Antibody variants against EsaM

The target is EsaM: MDLQWQRQTELWLRLMGASPQPSANSLTLNRGRDRVFLEQDQGRARLTLARSLPVPQRQPTLLRLLQLLQPEAGGGIPLRTWLAGDALWISAAAPPDSGAEQWTELARRQRRLLDRVMENPNENGQ

The starting antibody Fv, with heavy (HC) and light (LC) chains each numbered sequentially, is: VH: QVQLVQSGAEVKKPGASVKVSCKAFGYTFTTDTIHWVRQAPGQGLEWVGWILPSRSITNYAQKFQGRVTMTRDTSISTAYMELSRLRSDDTAVYYCAREHMQGFRLDIWGQGTMVTVSS VL: DIQMTQSPSSVSASVGDRVTIACRASESIDDDLNWYQQRPGKAPQLLIYAASNLHSGVPSRFSGSGSGTDFTLTINSLQPEDFATYYCQQYKYVHTTFGGGTKLEIK

Co-folded model of the target and the binder:
Amino acid sequence: MDLQWQRQTELWLRLMGASPQPSANSLTLNRGRDRVFLEQDQGRARLTLARSLPVPQRQPTLLRLLQLLQPEAGGGIPLRTWLAGDALWISAAAPPDSGAEQWTELARRQRRLLDRVMENPNENGQ
Amino acid sequence: QVQLVQSGAEVKKPGASVKVSCKAFGYTFTTDTIHWVRQAPGQGLEWVGWILPSRSITNYAQKFQGRVTMTRDTSISTAYMELSRLRSDDTAVYYCAREHMQGFRLDIWGQGTMVTVSS
Amino acid sequence: DIQMTQSPSSVSASVGDRVTIACRASESIDDDLNWYQQRPGKAPQLLIYAASNLHSGVPSRFSGSGSGTDFTLTINSLQPEDFATYYCQQYKYVHTTFGGGTKLEIK
């Protein structure tokens, strides 16, 4: 276990308001109806959010999200989104040499983007 | 239609290991988390851990850290739980259960696998 | 870890009765609570998720309520198939925990 990774993941858990847990190459949190993943991906942190959607909303929400993906939506960080199982997934690699504060902000932006899409499903979709 | 089918009962001696399988039918195995929950005779439910098959991400209860390993083989839609250094208080029925992401609920359960640890 | 305390540990009741089972969390878990039924010799089955939502196929005589630390499962007009053990589960954290169970027996 990389000591820097361990220190940053411990801080990230505190910033996210999570209970302490052993540091690992991947960590998972529940945040309301969302599951948030932090993974080590080729020397970088990757933040992924998954939210369950009712069947009729899955494809329209994905399409609306894809239409709204702009550089500013992820704070200049490319976001990927897809459907798998009953959930919509949003994922991005955090910047190189980033730490817990940047990871927390990226997770918050992913949630805010999905919340925006869910607030206005029929006006800004197809 | 959707079901989880577990391997048969096991009898083990203290110090041995056991590997229980859980085969999924009727849904896309890789997308839903599989939990393992055990129940000692006459006792309540105790969470052991979970695995997300698509990413092989695991979380284990602290009590089982260092003794449990959860794996999967996506080609045959099967999850596994291996528990090592068995002792008599590991005697229990071991269930696998699928987690539905809405409410993180265990909506489909396997039939259970009895593991008996005795000298 | 979050402790989940169920009360009573057992209850005797008759067909047609109304029964209430309590579950208390050691800290607030918002509404992140599920209820399960386990009939003798069978695997558990989901009843209620997110404190109050009925799982598909569960009879409407079952209901759940509560938030924060105090939760209840209510069975109106008890039926013969309802004699089982009931478990609550918190999922606010990925390291989920179950209550100790409440055994509902026929009087």

All structures and outcomes here are computed predictions, and none has been measured in a laboratory.

Problem: HC Asp32, in CDR-H1, lies near the like charge of target Asp86. What does HC D32Y do?

Solution: Predicted affinity falls sharply, and the start remains the working design. The variant cannot be placed reliably on EsaM, so there are no contacts to explain the loss.

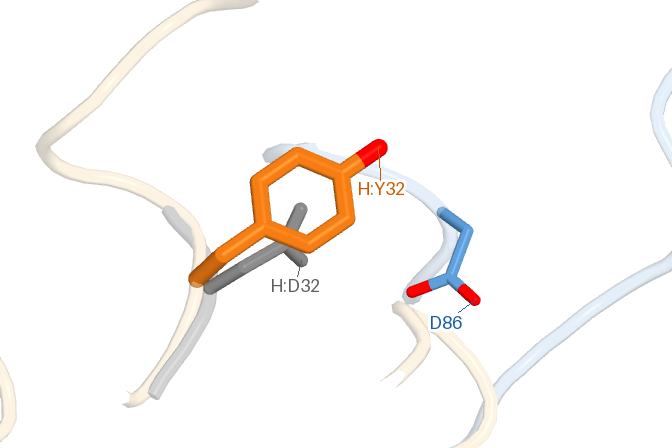
HC D32Y overlaid on the earlier pose near target Asp86, with the old side chain gray, the new one orange and the target blue. These views use one predicted model apiece and draw its polar contacts as dashes; the description keeps to bonds found in a majority of the models.

Problem: How does a small polar residue, HC D32S, fare in the same spot beside target Asp86?

Solution: It also ranks far worse and is dropped. Its binding mode is uncertain, but since serine is small, bulk alone seems unlikely to explain both losses.

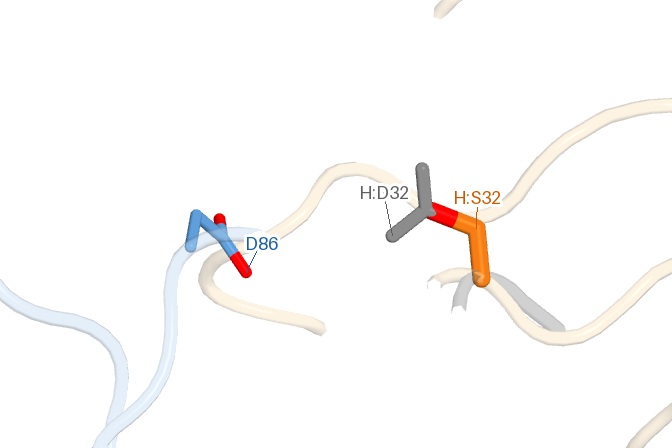
HC D32S overlaid on the earlier pose, with target Asp86.

Problem: What if HC D32F exchanges the charge near target Asp86 for a nonpolar ring?

Solution: Predicted affinity is again far lower, with no dependable complex. Removing the apparent repulsion seems insufficient in this background, and HC Asp32 stays.

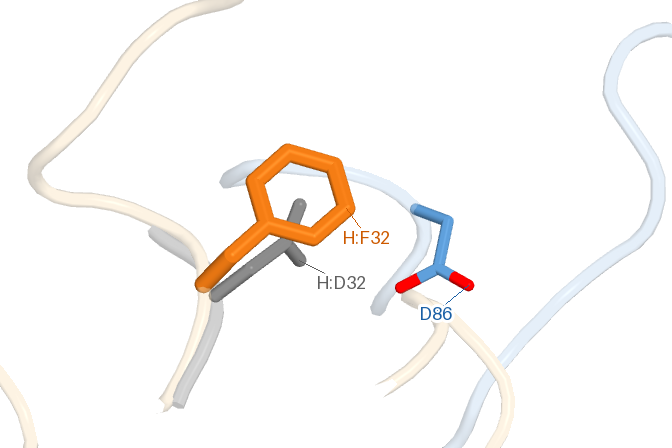
HC D32F overlaid on the earlier pose, with target Asp86.

Problem: HC Thr31 in CDR-H1 rests against target Ala84 and Gly85, and HC Phe104 in CDR-H3 against target Asn30, Arg33 and Arg35. What follows from HC T31D/F104K?

Solution: Predicted affinity rises greatly, making this the working design. HC Asp31 keeps both contacts and adds a hydrogen bond to the backbone of target Gly85. HC Lys104 lies along target Asn30 and Arg35 and hydrogen-bonds to the backbone of target Gly32. These bonds may anchor two separate target loops, though neither replacement can be credited alone.

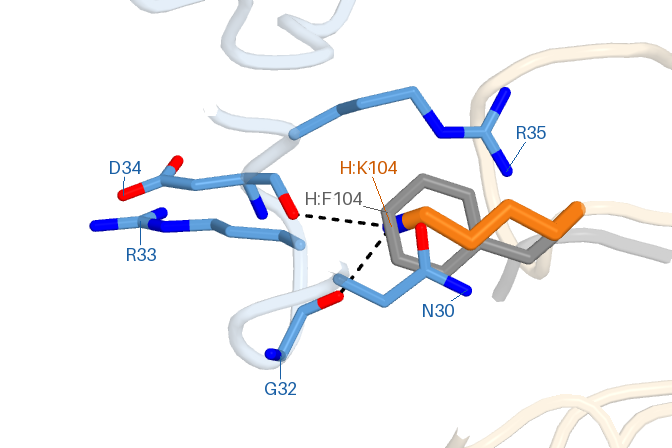
HC F104K with target Asn30, Gly32, Arg33 and Arg35.

Problem: HC Thr33 in CDR-H1 grazes target Arg35, while HC Ile57 in CDR-H2 contacts target Phe37 and Glu39. How does HC T33H/I57K compare?

Solution: The pair is predicted to impair binding severely and is set aside. No trustworthy pose emerges. Histidine may crowd the interface, or lysine may cover target Phe37 less well than a branched hydrocarbon does.

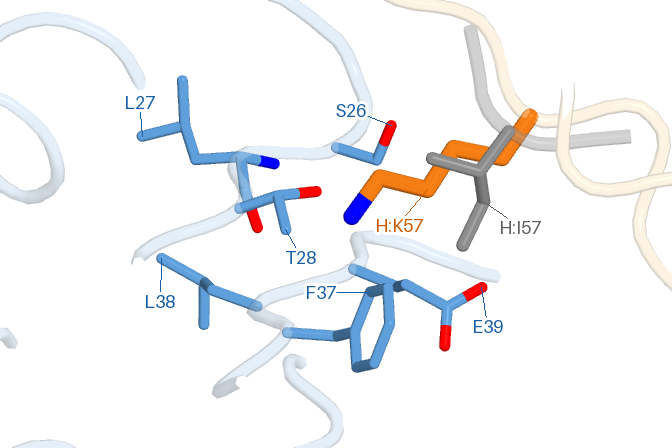
HC I57K overlaid on the earlier pose, with target Phe37 and Glu39.

Problem: HC Arg55 in CDR-H2 forms a salt bridge with target Glu39, near the like charge of target Arg46. HC Ile57 meets target Phe37 and Glu39, and HC Lys104 bonds to target Gly32. What does HC R55Y/I57S/K104L do?

Solution: It ranks far worse and is not kept. Its placement is unresolved, but the new side chains cannot make that salt bridge or the lysine's hydrogen bond, and serine offers little packing surface. Any of these could contribute.

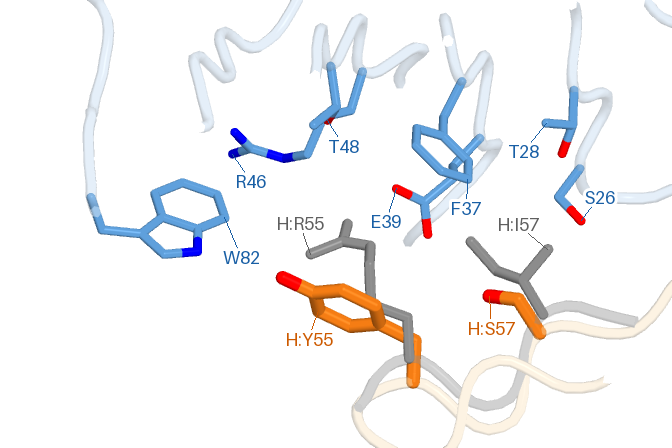
HC R55Y/I57S overlaid on the earlier pose, with target Phe37, Glu39 and Arg46.

Problem: HC Arg55 pairs with target Glu39, the backbone of HC Gln102 in CDR-H3 bonds to target Asp86, and LC Tyr93 in CDR-L3 brushes target Ser19 and Asn30. What about HC R55N/Q102L with LC Y93H?

Solution: Predicted affinity decreases steeply, so the working design stands. Losing the salt bridge is a plausible cause, but three replacements and an unsettled pose leave that open.

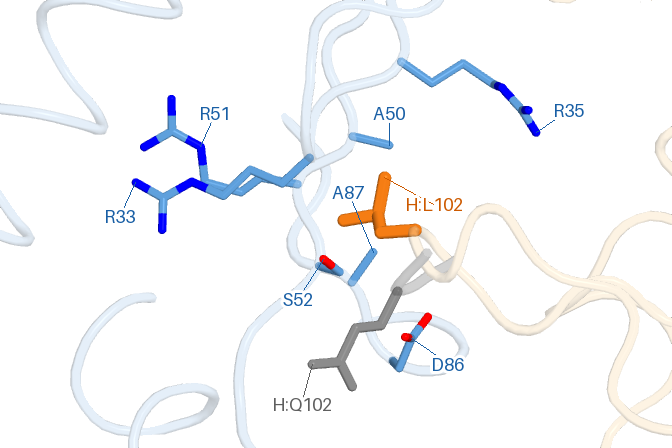
HC Q102L overlaid on the earlier pose, with target Arg35 and Asp86.

Problem: HC Asp32 still sits near target Asp86, now in a design carrying HC Asp31 and Lys104. What does HC D32Y do here?

Solution: The variant ranks better and becomes the working design. HC Tyr32 settles against target Gly85, and the like-charge pairing is gone. The same replacement ranks far worse in the starting design, so HC T31D/F104K may steady the interface enough for the ring to be useful.

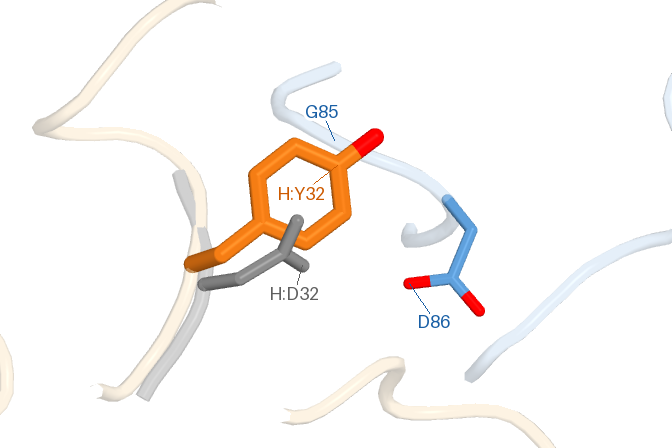
HC D32Y with target Gly85 and Asp86.

Problem: HC Met101 in CDR-H3 contacts target Arg35, Ser52 and Ala87, and its backbone bonds to target Asp86. HC Lys104 bonds to target Gly32, and LC Lys92 in CDR-L3 skims target Asn30. How does HC M101L/K104Y with LC K92Y fare?

Solution: Predicted affinity is much lower, and the variant is discarded. No reliable arrangement is found. Branched leucine and two rings may fit less easily than the flexible side chains they replace.

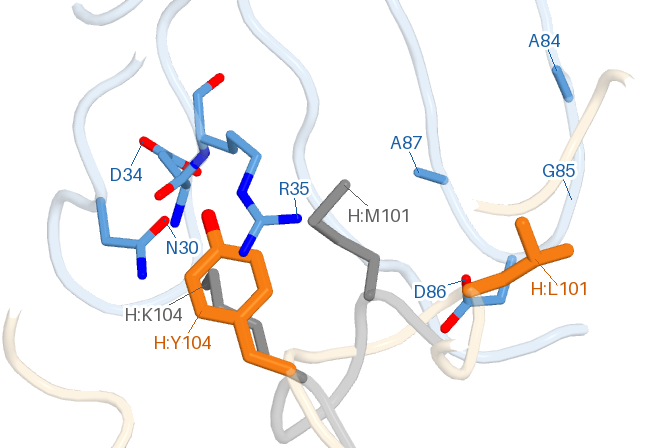
HC M101L/K104Y overlaid on the earlier pose, with target Asn30, Arg35 and Asp86.

Problem: HC Lys104 touches target Asn30 and Arg35 and bonds to target Gly32. What happens when HC K104F alone restores the starting residue?

Solution: It ranks far worse, so lysine stays. The antibody shifts, leaving HC Phe104 only grazing target Arg31 and parting HC Leu52 from target Trp89. In this background the lysine's hydrogen bond probably helps hold the pose.

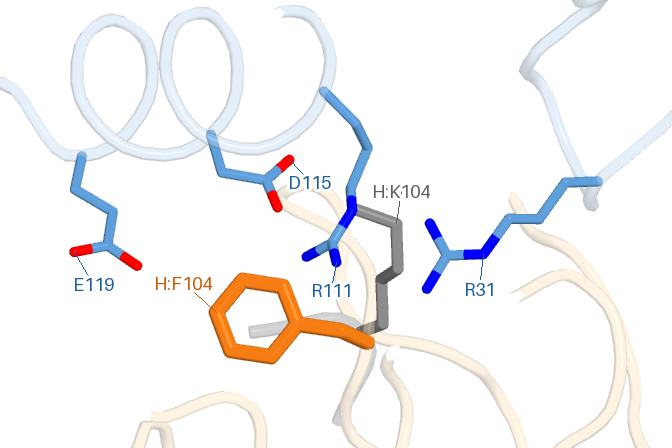
HC K104F with target Arg31, Arg111, Asp115 and Glu119, the earlier binder overlaid on the new pose.

Problem: HC His100 in CDR-H3 lies against target Asp86, and LC Lys92 scarcely reaches target Asn30. What is the effect of HC H100L with LC K92D?

Solution: Predicted affinity falls a long way, and the pair is dropped. HC Leu100 makes only faint contact with target Asp86. LC Asp92 gains a backbone hydrogen bond to target Asn30 as LC Tyr91 loses its own, and HC Asn59 loses its bond to target Thr28. These scattered losses suggest a loosened fit, for which either replacement could be responsible.

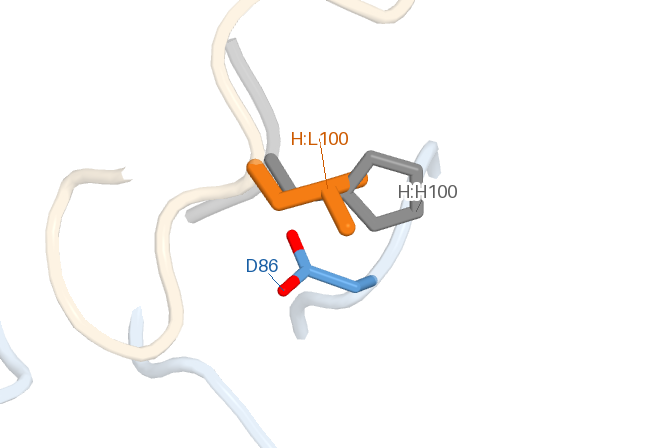
HC H100L with target Asp86.

Problem: HC His100 contacts target Asp86, HC Lys104 bonds to target Gly32, and the backbone of LC Tyr91 in CDR-L3 bonds to target Asn30. How does HC H100L/K104F with LC Y91S rank?

Solution: Predicted affinity increases, and all three enter the working design. HC Leu100 rests on target Asp86, HC Phe104 covers target Asn30 and Arg35, and LC Ser91 keeps the backbone bond. Both HC replacements appear in much poorer variants above, and these contacts do not explain the reversal. Perhaps the small serine gives CDR-H3 room, but it is not tested alone.

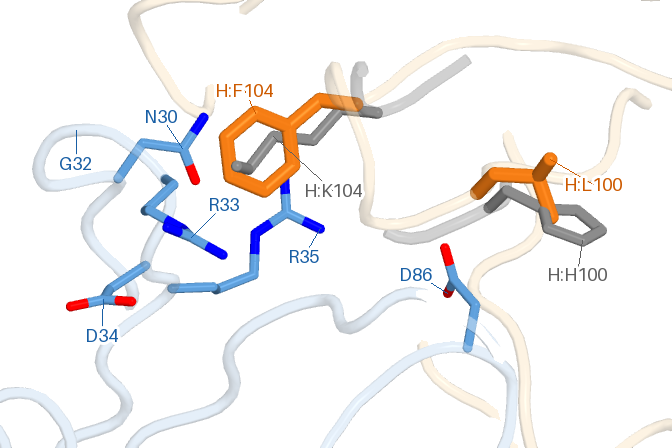
HC H100L/K104F with target Asn30, Arg35 and Asp86.

Problem: HC Asp31 hydrogen-bonds to target Gly85, and HC Asn59 in CDR-H2 to target Thr28. LC Val94 in CDR-L3 lies across target Thr28, Leu29 and Asn30. What comes of HC D31I/N59Y with LC V94T?

Solution: The set is predicted to impair binding greatly and is not adopted. HC Ile31 and LC Thr94 preserve the packing, but HC Tyr59 now meets target Gln21, and both hydrogen bonds vanish. Their loss is a likely contributor, as is lost packing by HC Leu52 and Arg55.

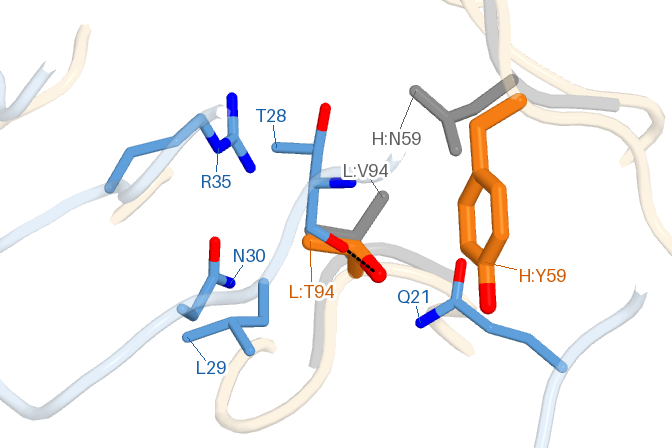
HC N59Y and LC V94T with target Gln21, Thr28, Leu29 and Asn30.

Problem: HC Phe104 covers target Asn30 and Arg35. With HC Leu100 and LC Ser91 present, what does HC F104K do?

Solution: Predicted affinity is about the same, and phenylalanine stays. Lysine regains the bond to target Gly32 but no longer lies against target Arg35, and LC Val94 loses contact with target Asn30. Gains and losses may cancel.

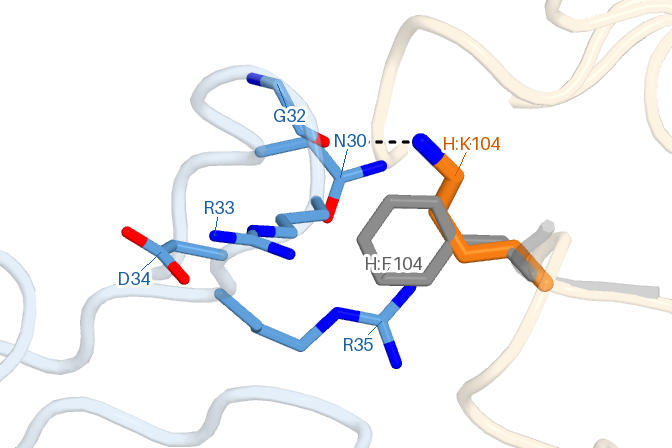
HC F104K with target Asn30, Gly32 and Arg35.

Problem: LC His55, in CDR-L2, has no lasting contact with the target. What does LC H55E do?

Solution: The ranking is essentially unchanged, and the working design is retained. Glutamate makes no steady contact either, which probably explains the tolerance, although HC Arg55 and LC Val94 lose some packing.

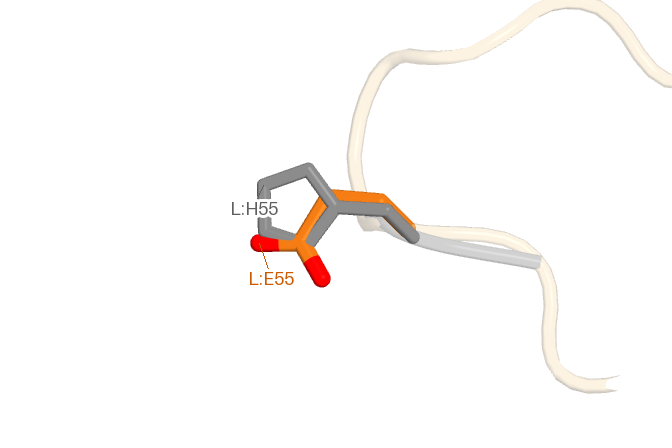
LC H55E, with no target residue near enough to draw.

The best design overall carries HC T31D/D32Y/H100L and LC Y91S. It ranks far better than the start and has a confidently predicted interface: VH: QVQLVQSGAEVKKPGASVKVSCKAFGYTFTDYTIHWVRQAPGQGLEWVGWILPSRSITNYAQKFQGRVTMTRDTSISTAYMELSRLRSDDTAVYYCARELMQGFRLDIWGQGTMVTVSS VL: DIQMTQSPSSVSASVGDRVTIACRASESIDDDLNWYQQRPGKAPQLLIYAASNLHSGVPSRFSGSGSGTDFTLTINSLQPEDFATYYCQQSKYVHTTFGGGTKLEIK

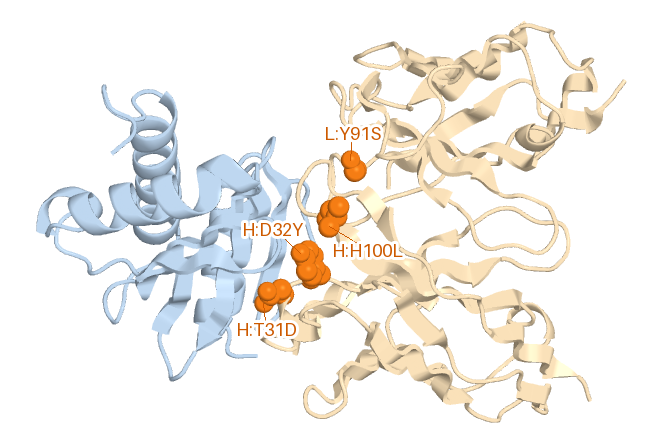
The final complex, with EsaM pale blue, the antibody pale orange and side chains that differ from the start as orange spheres.

Along the target loop at Gly85 and Asp86, the predictions favor a hydrogen-bonding aspartate at HC 31 and, once the surroundings support it, tyrosine at HC 32. HC Leu100 rests on target Asp86, which also bonds to the backbones of HC Met101 and Gln102. Target Arg35 is met by acidic HC Glu99, aromatic HC Trp50 and flexible HC Met101. At HC 104, lysine is favored alongside HC His100 and LC Tyr91, while phenylalanine does about as well as lysine alongside HC Leu100 and LC Ser91.

On the target's strands, the favored design keeps hydrophobic HC Leu52 and Ile57 over target Phe37, positive HC Arg55 at target Glu39, a compact hydrogen-bonding HC Asn59 at target Thr28, and nonpolar LC Val94 across target Thr28 to Asn30. The predictions discourage giving up that salt bridge, those hydrogen bonds or that packing, though the evidence comes from combined replacements. They also caution against removing an apparent charge repulsion without regard to its neighbors, because one replacement can rank very differently in two backgrounds.